Designing a minibinder for an Oligoflexus Hpt domain

The target is an Hpt (histidine phosphotransfer) domain-containing protein from Oligoflexus, and the binder is a 65-residue miniprotein.

Target sequence: MNAPAFDLNPLLEAVSGDRETMSQVISIFISSTRADVDALRDAIAKNDSKAVKSTAHHLKGSLLEMNAKALVTLALKLEQLGAAQQLAEAYPLWQELDVKLRSLVAVLNETEYRRTA

Starting binder: WRFLIRKIAAADTKRGKMDYFNELLRIVRRNRGLAGEVIEAIAELDRADSGNALLYKLMIQKVAQ

Structure prediction before any mutation:
Amino acid sequence: MNAPAFDLNPLLEAVSGDRETMSQVISIFISSTRADVDALRDAIAKNDSKAVKSTAHHLKGSLLEMNAKALVTLALKLEQLGAAQQLAEAYPLWQELDVKLRSLVAVLNETEYRRTA
Amino acid sequence: WRFLIRKIAAADTKRGKMDYFNELLRIVRRNRGLAGEVIEAIAELDRADSGNALLYKLMIQKVAQ
Repeated sequence: MNAPAFDLNPLLEAVSGDRETMSQVISIFISSTRADVDALRDAIAKNDSKAVKSTAHHLKGSLLEMNAKALVTLALKLEQLGAAQQLAEAYPLWQELDVKLRSLVAVLNETEYRRTA
Repeated sequence: WRFLIRKIAAADTKRGKMDYFNELLRIVRRNRGLAGEVIEAIAELDRADSGNALLYKLMIQKVAQ
């Protein structure tokens, strides 16, 4: 209801509608983006602008594959702050990203690719 | 098999990448000795192309299976 918008159709088409394979893709997305968000928090805490830039860039790519535009926007802002070495403003963006990712994951776990287990 | 790695890298669509990967997977399943080299080649694609990282990680999991 209030979860970020996303679109699985391009990935579903890529795997020829194979439901089990789509479940595997969703599992990979969940674990990979959680790792990126946690790594972003660590990089912000260490004031490591290069790590913020590179980790946010990687996360942005995964979010684009899911067409999660609201999260893509947040990841892009974090990437830009890293590139500009302006991490003082990064934590509020990270917090919003973390909340929205958790909401997206909850919805993904309710899809037919995850609930039939 | 290296030809198929180049085709996966060059394919314009995720579906095209998966189609070439499925051909590669058949080769690896008939010759499990290739699995390690194929995994490393796909890992290189993953490092070079973050826009398809989910697919490359899926491919690695399927080869390792």

All structures and binding effects here are computed rather than measured. The site is a helical surface where the target's nonpolar Leu11, Ala14, Val25, Ile28, Phe29 and Met66 lie alongside polar Thr21 and Gln24 and acidic Glu65. The binder meets it with its second and fourth helices. Each step modifies the baseline, meaning the best design so far, and substitutions carry forward only where stated.

Step 1. Problem: Binder Asn52, in the loop before helix 4, grazes target Glu65. Is Asn52 to Ala predicted to be favourable for binding? Solution: No, unfavourable. Alanine makes a backbone hydrogen bond to Glu65, but binder Lys14 loses its salt bridge to that residue, probably a poor exchange.

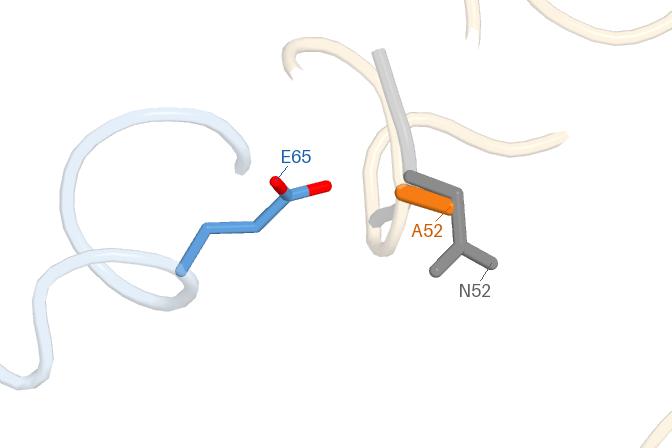
Asn52 to Ala beside target Glu65, with the old side chain gray, the new one orange and the target blue. Only one of the repeated predictions is pictured each time, with dashes for its possible hydrogen bonds; some don't hold up in repeat predictions, and the text doesn't count them.

Step 2. Problem: Next to Asn52 and its light contact, binder Ala53 in helix 4 makes a backbone hydrogen bond to target Glu65. What is the expected consequence of Asn52 to His with Ala53 to Lys? Solution: Reduced predicted binding. No reliable pose emerges. Larger side chains may crowd this junction, but neither substitution can be blamed individually.

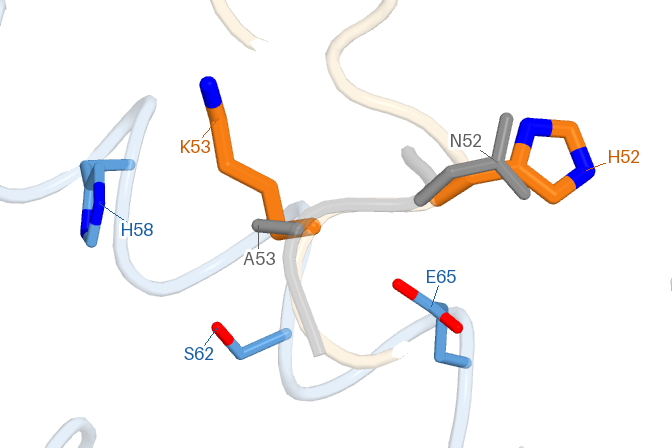
Asn52 to His and Ala53 to Lys, near target His58, Ser62 and Glu65.

Step 3. Problem: Binder Gly51, in the loop, brushes target Glu65, while Leu58 in helix 4 rests against target Thr21, Gln24, Val25 and Ile28. With Gly51 to Glu and Leu58 to Ala, is modelled binding up, down or flat? Solution: Down. The binder's placement becomes uncertain. Shortening the leucine plausibly leaves that patch uncovered, although the pairing obscures each substitution's effect.

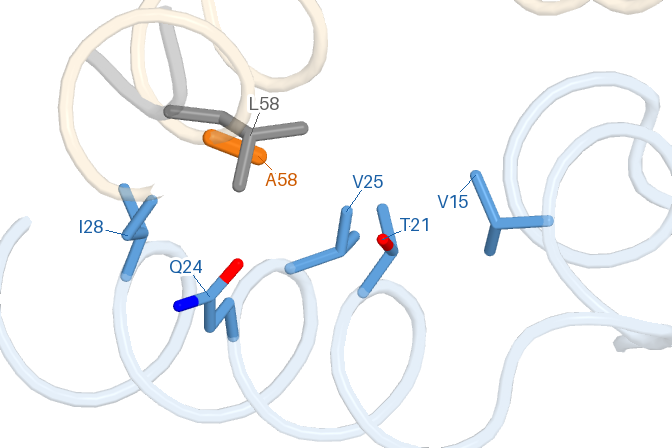
Leu58 to Ala, facing target Thr21, Gln24, Val25 and Ile28.

Step 4. Problem: Binder Lys14 in helix 2 lies against target Leu11 and forms a salt bridge with Glu65. Would Lys14 to Thr be worth keeping? Solution: No, predicted binding declines sharply. The complex cannot be modelled with confidence. Threonine is short and neutral, so it presumably replaces neither lysine's reach nor its charge.

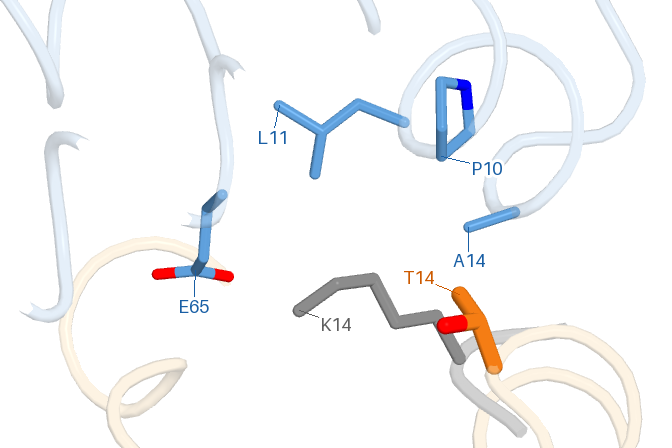
Lys14 to Thr, overlaid on the baseline pose near target Leu11, Ala14 and Glu65.

Step 5. Problem: In helix 4, binder Leu54 nestles among target Ile28, Phe29, Glu65 and Met66, with a backbone hydrogen bond to Glu65, and binder Gln61 touches Ile28. Would Leu54 to Asn with Gln61 to Leu be expected to raise or lower binding? Solution: Lower it, most likely. There is no dependable pose. A polar amide in a largely oily patch is the likelier cause, though the substitutions are not separated.

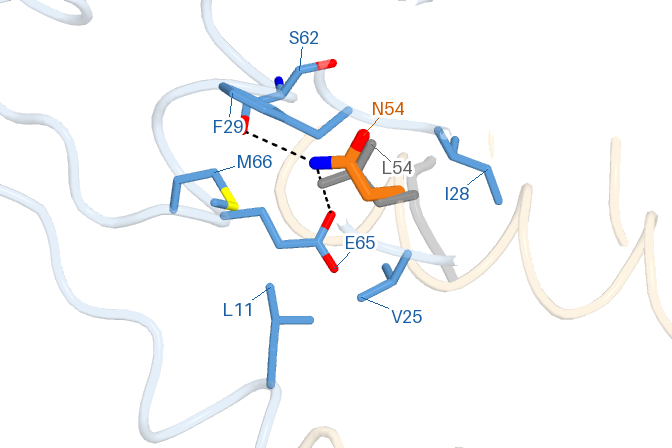
Leu54 to Asn among target Ile28, Phe29, Glu65 and Met66.

Step 6. Problem: Binder Lys14 still contacts target Leu11 and pairs with Glu65. Is Lys14 to Glu a favourable change for predicted binding? Solution: No, strongly unfavourable. The pose is unresolved, but a negative side chain here would be expected to repel Glu65. Together with the threonine result, this suggests that the position needs a long, positive side chain.

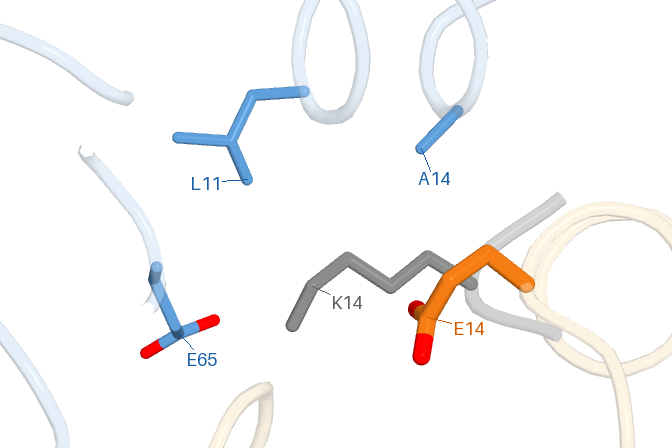
Lys14 to Glu, overlaid on the baseline pose near target Leu11, Ala14 and Glu65.

Step 7. Problem: Binder Arg15 in helix 2 leans on target Ala14. What is the binding consequence of Arg15 to Val? Solution: Enhanced predicted binding, and this variant becomes the baseline. Valine contacts target Glu13, and binder Leu54 gains contact with target Ser62. The compact side chain may let the binder settle more closely.

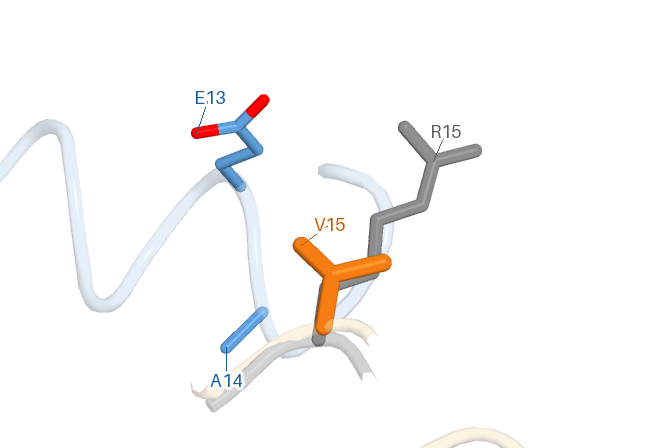
Arg15 to Val beside target Glu13 and Ala14.

Step 8. Problem: Binder Val15 touches target Glu13, while Lys57 in helix 4 lies on target Ile28 and hydrogen-bonds to His58. With Val15 to Arg and Lys57 to Arg, is computed binding up, down or flat? Solution: Down. Arg15 regains target Ala14 and bonds to Ser16, while Arg57 keeps lysine's partners and adds a hydrogen bond to target Ser32. Undoing step 7 could account for the decline, and extra hydrogen bonds evidently guarantee no gain.

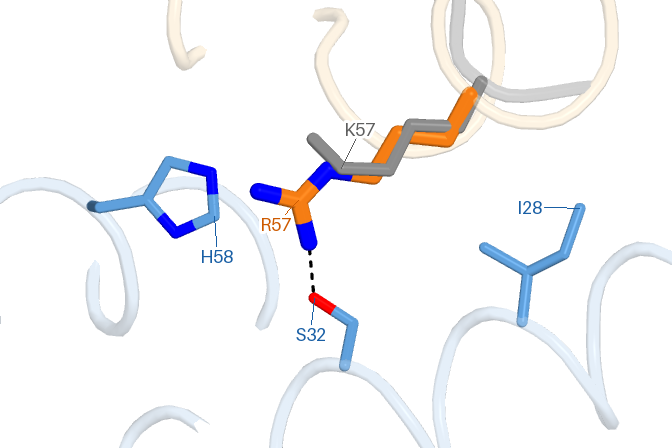
Lys57 to Arg near target Ile28, Ser32 and His58.

Step 9. Problem: In helix 4, binder Leu55 skims target Leu11, Ala14 and Glu65, and binder Lys62 rests on target Thr21, hydrogen-bonding to it and Gln24. Would Leu55 to Ile with Lys62 to Asp be worth adopting? Solution: No, predicted binding falls steeply. No trustworthy pose is found. Aspartate may be too short to preserve lysine's bonds, but either substitution could contribute.

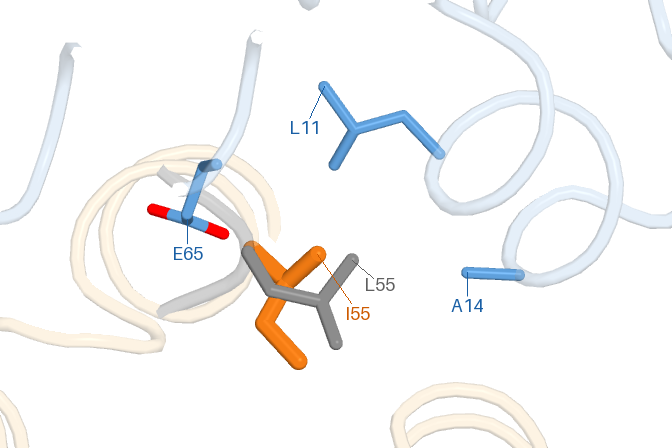
Leu55 to Ile near target Leu11, Ala14 and Glu65.

Step 10. Problem: Given those glancing contacts with target Leu11, Ala14 and Glu65, would binder Leu55 to Ile alone be expected to raise or lower binding? Solution: Lower it, most likely. Isoleucine no longer reaches Ala14, and binder Leu54 loses target Ser62, perhaps because branching near the backbone shifts the helix. The drop is smaller than in step 9, implying that Lys62 to Asp adds harm there.

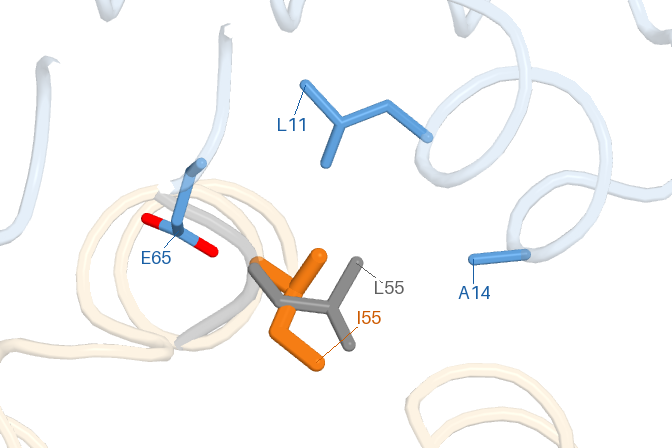
Leu55 to Ile alone, with target Leu11, Ala14 and Glu65.

Step 11. Problem: Binder Gly51 lightly touches target Gly61 and Glu65, and binder Ala53 makes its backbone hydrogen bond to Glu65. Is Gly51 to Glu with Ala53 to Thr predicted to favour binding? Solution: Yes, strongly, and both join the baseline. Glu51 lies against target Leu64. Thr53 keeps the backbone bond and meets target Ser62, which binder Leu54 relinquishes. The pair probably extends the interface around the loop, though neither earns the credit alone.

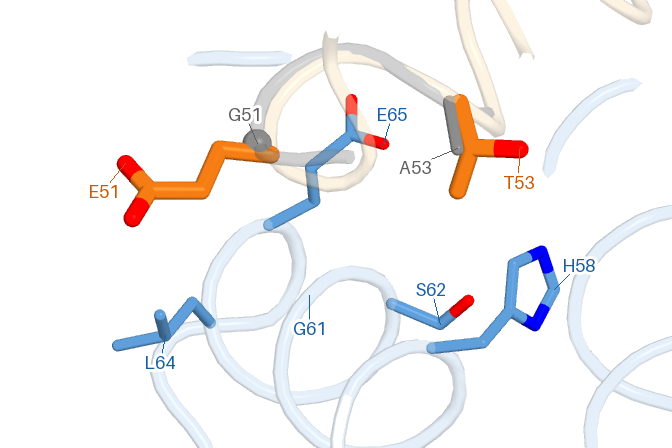
Gly51 to Glu and Ala53 to Thr, with target Gly61, Ser62, Leu64 and Glu65.

Step 12. Problem: Binder Thr53 now sits against target Ser62 and bonds through the backbone to Glu65. What does Thr53 to Tyr do to binding? Solution: Predicted binding is greatly reduced. Tyrosine keeps the backbone bond, contacts target His58 and hydrogen-bonds to Ser32, and binder Lys62 gains packing against target Thr21. However, binder Lys14, Ser50 and Glu51 lose their packing against target Glu65, His58 and Leu64, respectively. The ring seems to push the loop away.

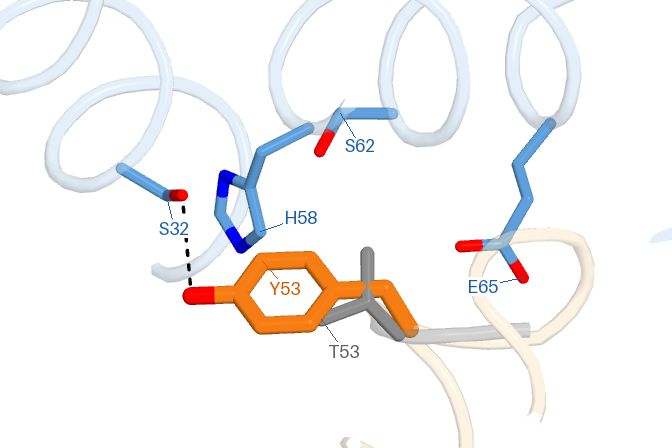
Thr53 to Tyr among target Ser32, His58, Ser62 and Glu65.

Step 13. Problem: Binder Val15 touches target Glu13, and binder Leu54 sits among target Ile28, Phe29, Glu65 and Met66. With Val15 to Tyr and Leu54 to Met, is modelled binding up, down or flat? Solution: Far down. Tyrosine only grazes target Glu13, Ala14 and Ser16, while methionine retains leucine's contacts and adds target Val25. Looser packing at binder position 15 may matter, but the contacts do not explain so large a loss.

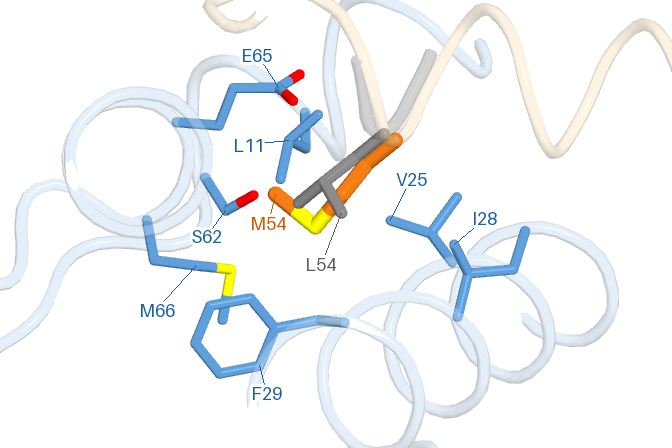
Leu54 to Met among target Val25, Ile28, Phe29, Glu65 and Met66.

Step 14. Problem: Binder Leu55 remains in faint contact with target Leu11, Ala14 and Glu65. Would Leu55 to His be worth keeping? Solution: No, predicted binding declines severely. Histidine presses on Ala14 and hydrogen-bonds to Glu65, and binder Leu54 gains target Val25 and Ser62. Yet binder Lys14, Val15 and Met18 lose their packing against target Leu11, Glu13 and Ala14, respectively, suggesting that histidine displaces helix 2.

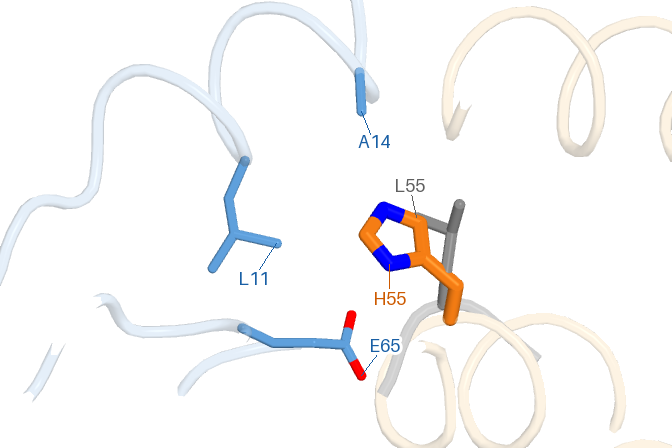
Leu55 to His beside target Leu11, Ala14 and Glu65.

Step 15. Problem: Binder Glu51 in the loop rests on target Leu64. Would Glu51 to Leu be expected to raise or lower binding? Solution: Lower it, and by a wide margin. No convincing pose remains, so contacts cannot supply the reason. Glutamate's charge or preference for water may help position the loop, even though its partner is nonpolar.

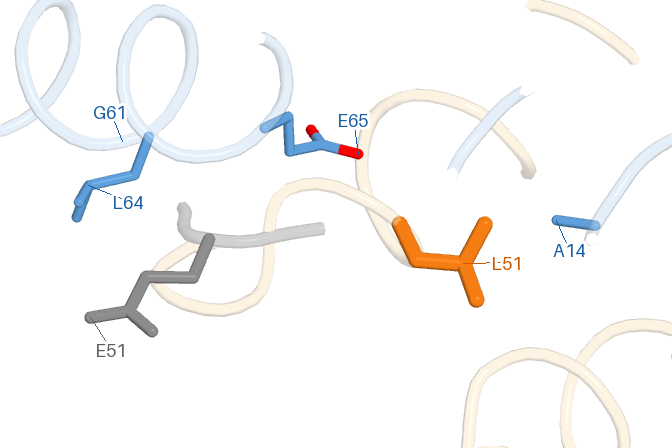
Glu51 to Leu, overlaid on the baseline pose near target Gly61, Leu64 and Glu65.

Step 16. Problem: Binder Val15 meets target Glu13, and binder Leu58 covers target Thr21, Val25 and Ile28. Is Val15 to Tyr with Leu58 to Ala favourable for computed binding? Solution: No, highly unfavourable. The binder cannot be placed reliably. Lost leucine packing and an ill-fitting ring are both plausible causes. Each substitution appears in an earlier losing pair, but neither is tested alone.

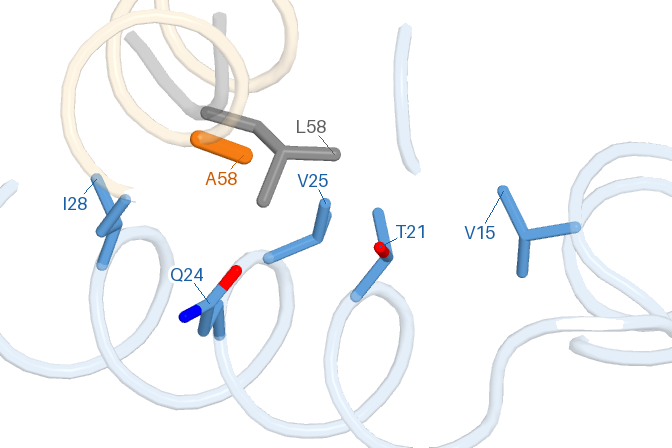
Leu58 to Ala opposite target Thr21, Gln24, Val25 and Ile28.

Step 17. Problem: Binder Thr53 contacts target Ser62 and makes a backbone hydrogen bond to Glu65. What is the consequence of Thr53 to Ser? Solution: Reduced predicted binding. Serine keeps the backbone bond and adds a hydrogen bond to target His58, but loses the packing against Ser62. Threonine's methyl group probably fills a space that serine leaves open and tyrosine overfills.

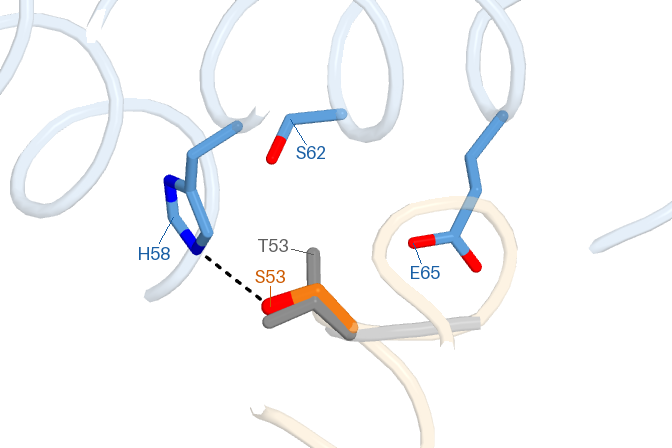
Thr53 to Ser near target His58, Ser62 and Glu65.

The best design is the baseline from step 11. It carries Arg15 to Val, Gly51 to Glu and Ala53 to Thr, and is predicted to bind far better than the starting binder.

Final binder: WRFLIRKIAAADTKVGKMDYFNELLRIVRRNRGLAGEVIEAIAELDRADSENTLLYKLMIQKVAQ

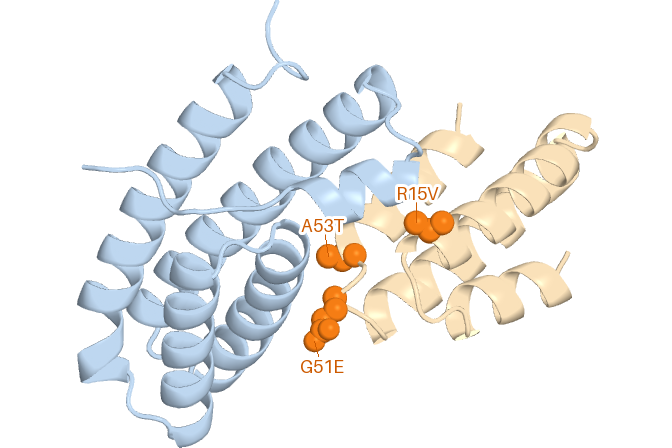
The final complex, with the target pale blue, the binder pale orange and the side chains that differ from the start as orange spheres.

For this target, the predictions favour a nonpolar centre on binder helix 4, with Leu54 against target Ile28, Phe29 and Met66, and Leu58 over target Thr21, Val25 and Ile28. Binder Lys57 and Gln61 also contact Ile28, and Lys62 hydrogen-bonds to target Thr21 and Gln24. These binder positions are varied only in pairs, so their individual needs are less certain.

Target Glu65 appears to be the polar anchor, taking backbone hydrogen bonds from binder positions 53 and 54 and a salt bridge from the long, positive Lys14. Elsewhere on the binder, the predictions favour compact valine at 15, glutamate at 51 and threonine at 53, with Asn52 and Leu55 retained despite their light contacts. They disfavour removing or reversing the charge at 14, placing leucine at 51, and introducing rings at 53 or 55, where a new hydrogen bond comes at the expense of packing elsewhere.